Interviewer: The target is MTR2, an mRNA transport regulator from Hanseniaspora, possibly just one domain of it. The binder is a nanobody, and both chains are numbered sequentially.

Target: MNNVDEKTLGFIDLCIKKIILHLDETSNNNKLQEFNNFFVQDPSVLKIIYNTVPYNDSVKFITDYYNIGPPSAHSIESFDFHLIPGLNNIVVSVSCKCKYDESGNDKQGNNINMMGQTGTTKRALLSTAFGVSLQLIIDGNKLIQQQALANTIMAFNYNIVYKPTDSLVSV

Starting nanobody: QVQLVESGGGLVQPRGSLRLSCAASGFTSPIVSMSWYRQAPGKEREMVSTIDFKRDKINYSDSVKGRFTISRDNAKNTVYLHMNSLKPEDTAVYYCNAFSRDGNPWGQGTQVTVSS

Where is the site?

Designer: Mainly on target helices carrying N29 to N36 and V59 to N67, with loops around S27 and Q108. All structures and binding outcomes here are computed, not measured.

Interviewer: Binder S35 hydrogen-bonds to target N29, and G103 in CDR3 grazes target V59. After S35D with G103S, how well does it bind?

Designer: Probably far less well, with no reliable pose emerging. Burying a charge beside N29 may be costly, but either substitution could be responsible.

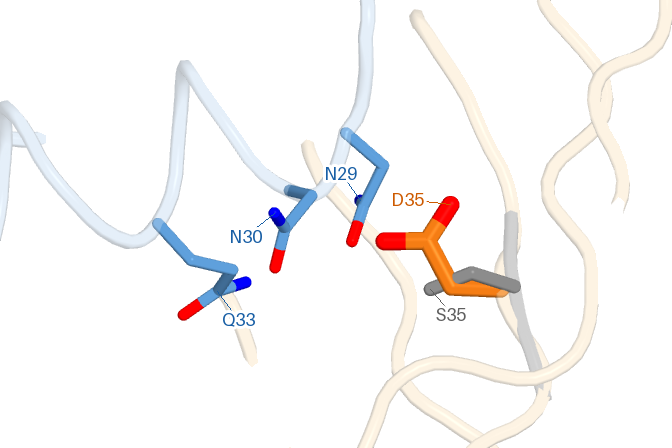
S35D on the earlier pose near target N29, N30 and Q33, with the old side chain gray, the new orange and target residues blue. Only one of the repeated predictions is pictured each time, with dashes for its possible hydrogen bonds; a bond that most other predictions lack is treated as absent in the text.

Interviewer: Binder F99 in CDR3 rests against target L32, Q33, N36, V59 and I62. Is complex formation favoured or disfavoured by F99L?

Designer: Strongly disfavoured, in the prediction. The variant finds no convincing placement. Leucine is hydrophobic too, but probably fills this space between helices less well than a flat ring.

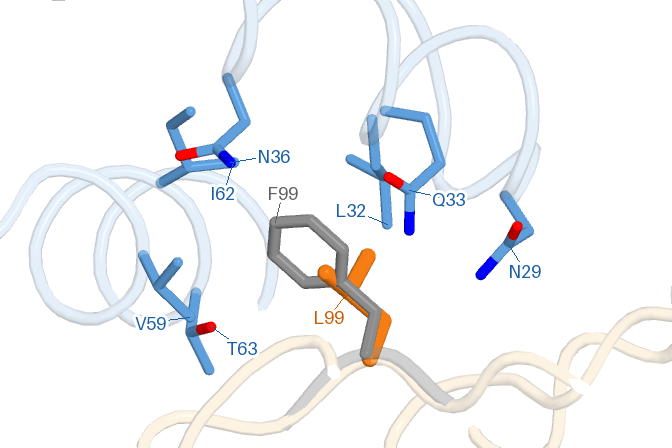
F99L on the earlier pose, among target L32, Q33, N36, V59 and I62.

Interviewer: Consider N97L, where the binder's asparagine hydrogen-bonds to target N29 and Q33. Does it raise, lower or preserve binding?

Designer: It lowers predicted binding sharply, leaving the pose uncertain. Leucine is similar in size but presumably leaves those amides without a partner.

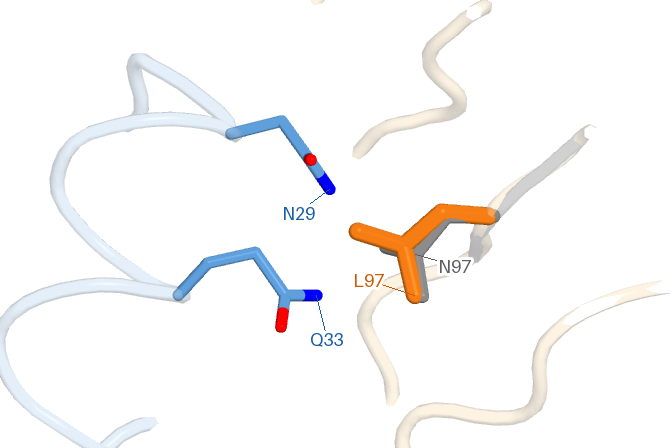
N97L on the earlier pose, beside target N29 and Q33.

Interviewer: Binder R101 lies along target T63 and the like-charged K60, and forms a salt bridge with D64. Tell me whether R101H gains or loses affinity.

Designer: It loses much of its predicted affinity and has no dependable pose. Shorter and mostly neutral, histidine probably cannot sustain the salt bridge.

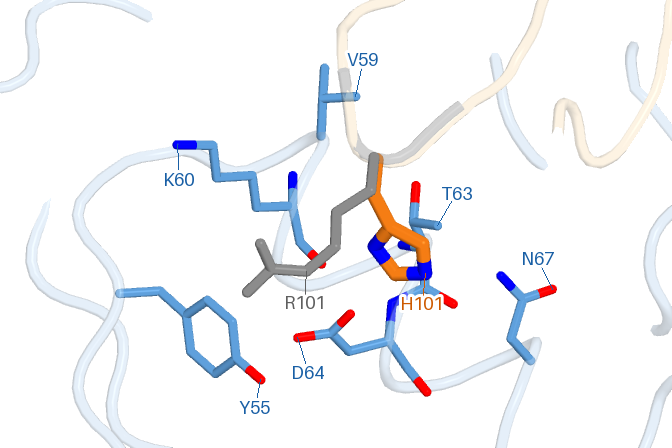
R101H on the earlier pose, near target K60, T63 and D64.

Interviewer: Binder S33 in CDR1 hydrogen-bonds to target N29. Would S33F help or hurt?

Designer: It is predicted to help. The ring meets target N29 and L32, and the pose shifts. Binder S35 and Y37 lose their hydrogen bonds to N29, while D52 gains one and N104 bonds to target N36. The added hydrophobic packing plausibly outweighs the losses. This becomes the working design.

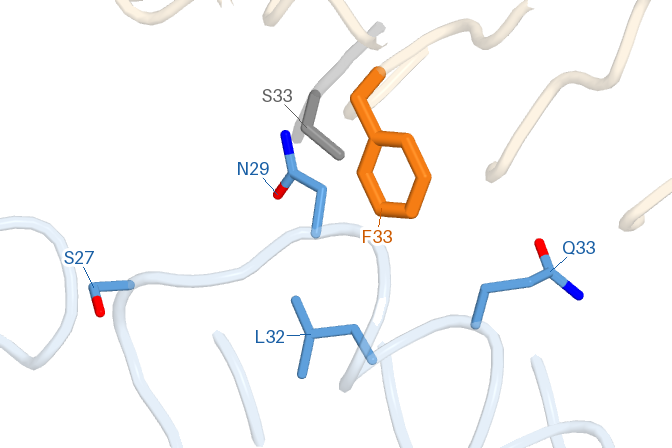
S33F beside target N29, L32 and Q33.

Interviewer: Binder T50 in CDR2 sits against target N29. How well does T50I bind?

Designer: Probably about as well as the working design, so it is not kept. Isoleucine contacts target N30 instead, while binder Y37 and M47 lose hold of that residue, apparently an even trade.

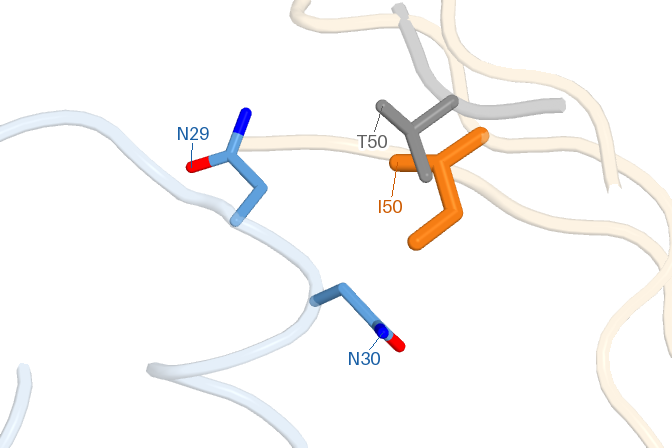
T50I near target N29 and N30.

Interviewer: Binder N104 hydrogen-bonds to target Q33 and N36 and touches V59. Does N104G favour complex formation?

Designer: The prediction strongly disfavours it, and the docking becomes doubtful. Glycine has no side chain to make those contacts and may also loosen CDR3.

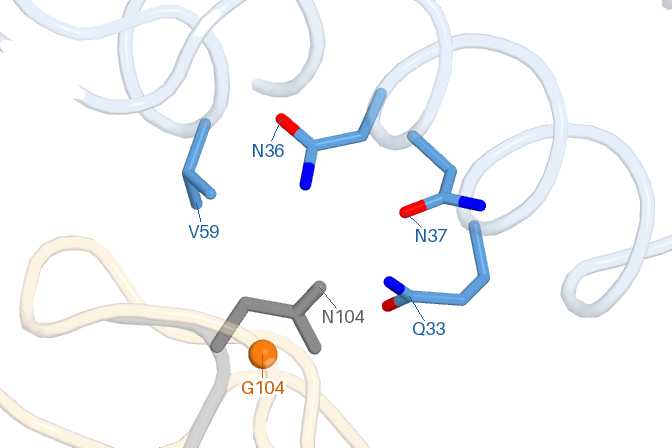
N104G near target Q33, N36 and V59.

Interviewer: Consider T50I with F99S, changing the binder residues against target N29 and against Q33, N36, V59 and I62. What happens to binding?

Designer: It is predicted to fall steeply, with no credible pose. T50I alone is tolerated, so losing the ring is the likelier cause.

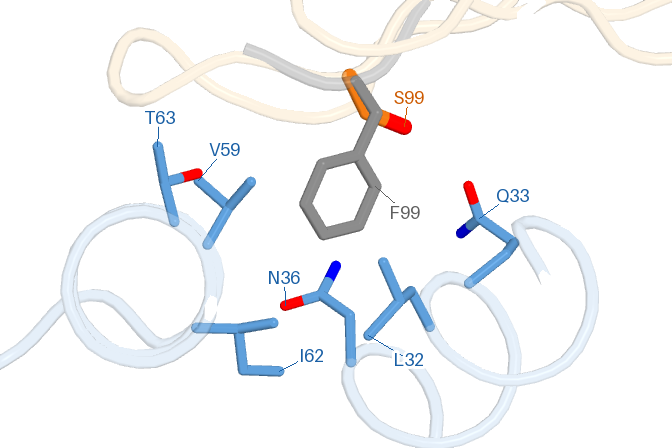
F99S on the earlier pose, facing target Q33, N36, V59 and I62.

Interviewer: Binder D52 now hydrogen-bonds to target N29. Does D52N gain or lose affinity?

Designer: It gains predicted affinity and joins S33F in the working design. N52 only brushes N29, but binder T50 now bonds to that residue and K54 to the backbone of target Q108, while contacts with N30 fade. Removing the charge may let the neighbours settle better.

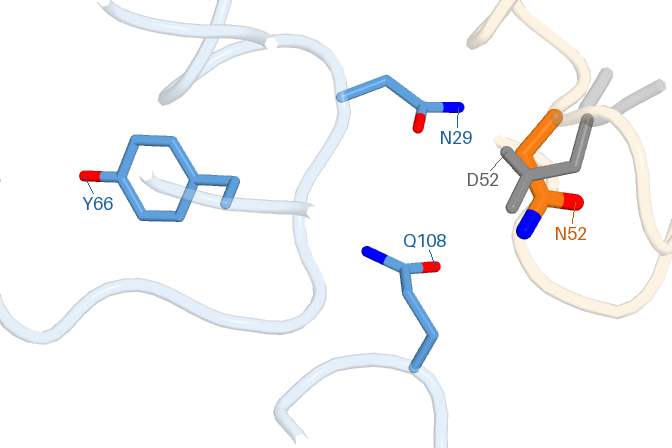
D52N near target N29, Y66 and Q108.

Interviewer: Binder F53 and D102 make no lasting target contact. Would F53G with D102N help or hurt?

Designer: Neither, really, in the prediction. The replacements stay clear of the target too, and the pair is not kept.

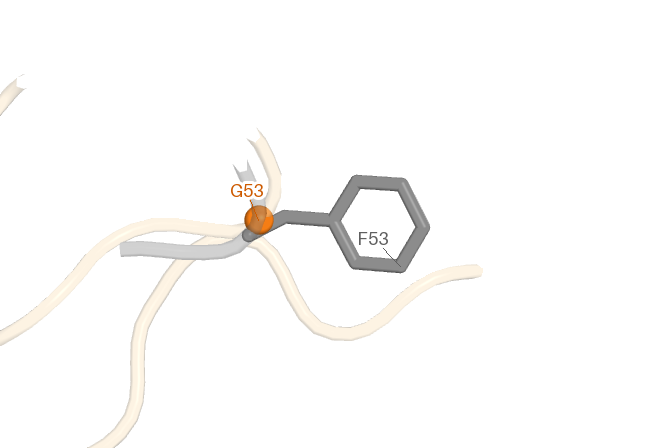
F53G, with no target residue close enough to draw.

Interviewer: And after D102N alone, at that noncontacting position?

Designer: It probably binds about as well as before. N102 also stays off the interface, so the charge seems unimportant. The working design stands.

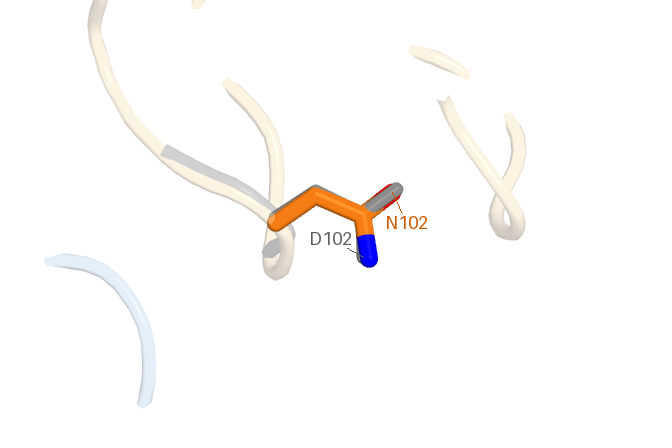
D102N, with no target residue close enough to draw.

Interviewer: Binder F33 covers target N29, L32 and Q33, while F99 meets L32, Q33, N36, V59 and I62. Is the complex favoured by F33T with F99L?

Designer: It is predicted to be disfavoured, though a pose survives. Binder T33 keeps only target N29, and L99 only target L32. New bonds from binder K57 to the target backbone apparently cannot offset the thinner packing, but the blame cannot be divided between the substitutions.

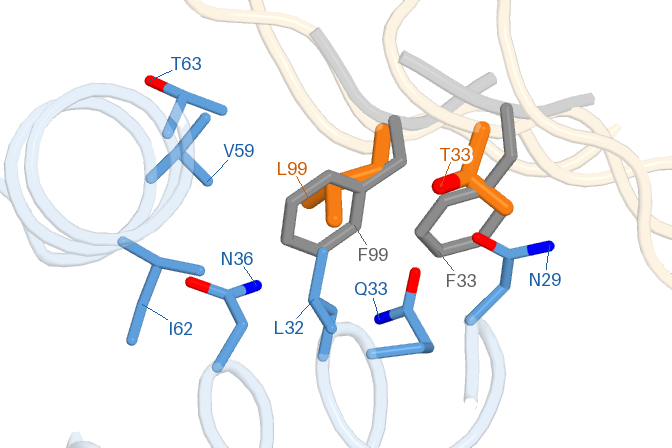
F33T and F99L near target N29, L32, Q33, V59 and I62.

Interviewer: Consider F53G alone, removing a ring with no stable target contact. Does it raise, lower or preserve binding?

Designer: It preserves predicted binding. G53 makes no contact either. Binder K57 and N59 gain hydrogen bonds while F99 slips off target L32, with no clear net benefit, so it is not adopted.

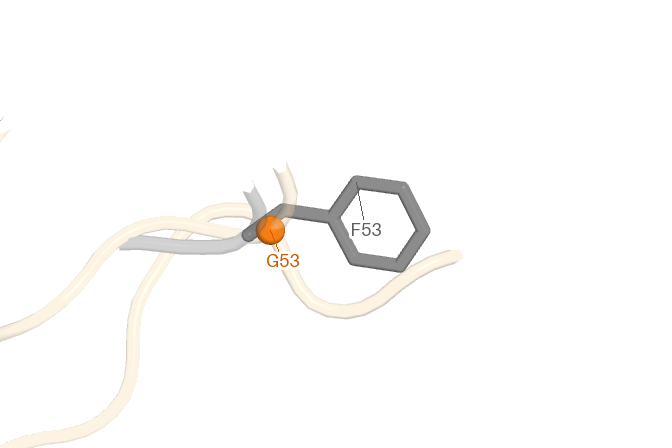
F53G, with no target residue within drawing range.

Interviewer: Binder V32 skims target T63, and F53 remains out of contact. Tell me whether V32L with F53G gains or loses affinity.

Designer: It gains predicted affinity, and both enter the working design. The leucine lightly touches target L32, T63, Y66, N67 and Q108, and binder K57 settles against target T26, though N104 loses its bond to target N36. Since F53G alone is neutral, leucine's longer reach is the likely contributor, possibly with help from the glycine.

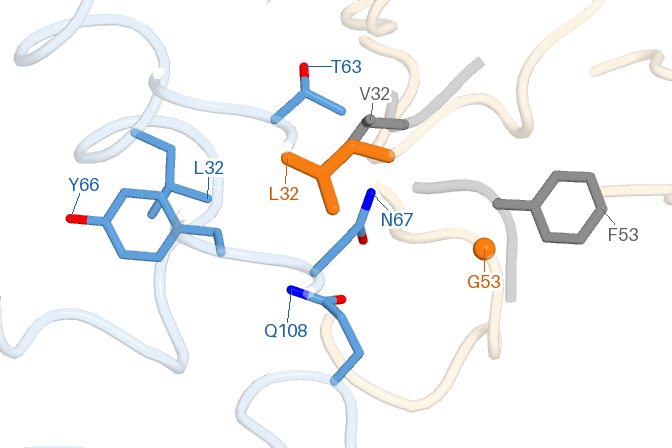
V32L and F53G, with target L32, T63, Y66, N67 and Q108.

Interviewer: Binder T50 now both touches and hydrogen-bonds to target N29. Would T50R help or hurt?

Designer: It is expected to hurt badly, and no trustworthy pose remains. As isoleucine is tolerated earlier, arginine's length or charge seems a likelier problem than the missing hydroxyl.

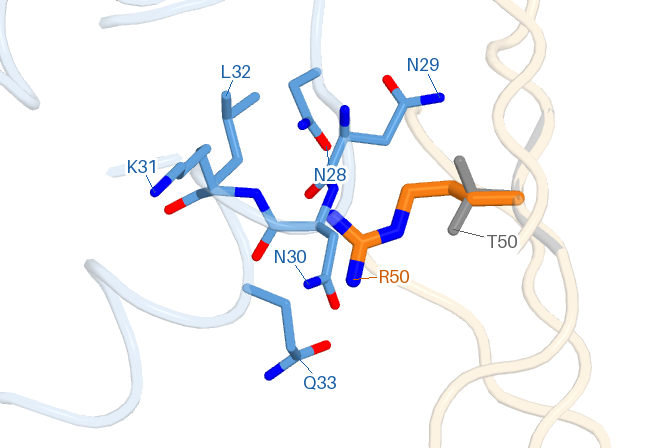
T50R on the earlier pose, near target N28, N29 and N30.

Interviewer: Binder F99 still lies against target Q33, N36, V59 and I62. After F99S alone, how well does it bind?

Designer: Probably far less well, with no clear binding arrangement. Small, polar serine would leave the hydrophobic patch at V59 and I62 uncovered.

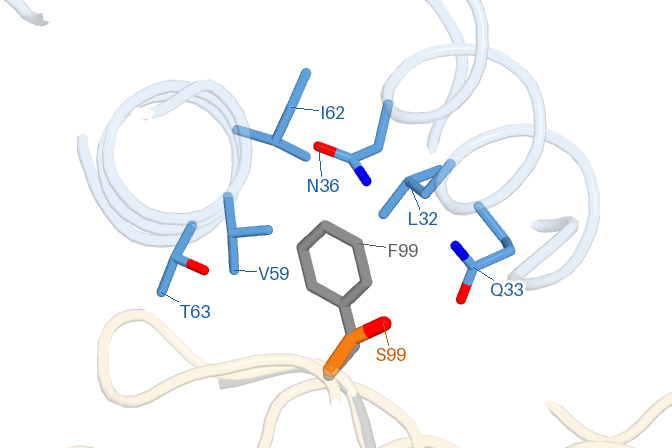
F99S on the earlier pose, opposite target Q33, N36, V59 and I62.

Interviewer: Binder G103 just reaches target V59. Is complex formation favoured or disfavoured by G103L?

Designer: Strongly disfavoured, as modelled. Leucine still only grazes V59, while binder K54 gains a bond to target N110 and K57 loses packing against T26. Those contacts don't explain so large a drop. The loop may need a backbone shape that glycine adopts most easily.

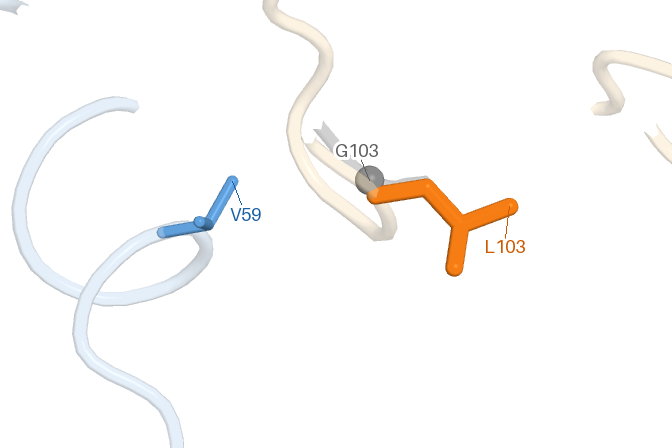
G103L beside target V59.

Interviewer: Which design is best overall?

Designer: The one carrying V32L, S33F, D52N and F53G. It has a confident modelled interface and is predicted to bind far better than the start.

Its sequence: QVQLVESGGGLVQPRGSLRLSCAASGFTSPILFMSWYRQAPGKEREMVSTINGKRDKINYSDSVKGRFTISRDNAKNTVYLHMNSLKPEDTAVYYCNAFSRDGNPWGQGTQVTVSS

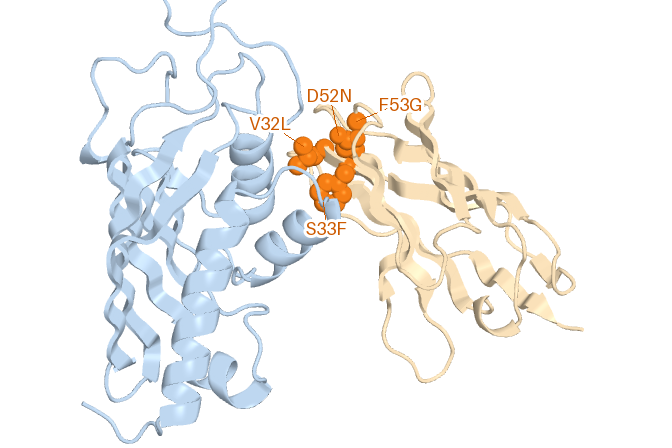
The final complex, with the target pale blue, the binder pale orange and the changed side chains as orange spheres.

Interviewer: What does this target want from a binder?

Designer: The predictions favour aromatic rings at binder 33, over target N29, L32 and Q33, and at 99, against V59 and I62. Around them they favour polar partners: binder R101 for target D64, N104 for Q33, and T50, K57 and N59 for the stretch from T26 to N29. They also favour asparagine at binder 97, a neutral amide at 52, glycine at 103 and probably leucine at 32, while 53 and 102 tolerate the substitutions tried. They argue against shrinking the rings, stripping CDR3 of its hydrogen bonds or salt bridge, and placing a bulky charged side chain beside target N29.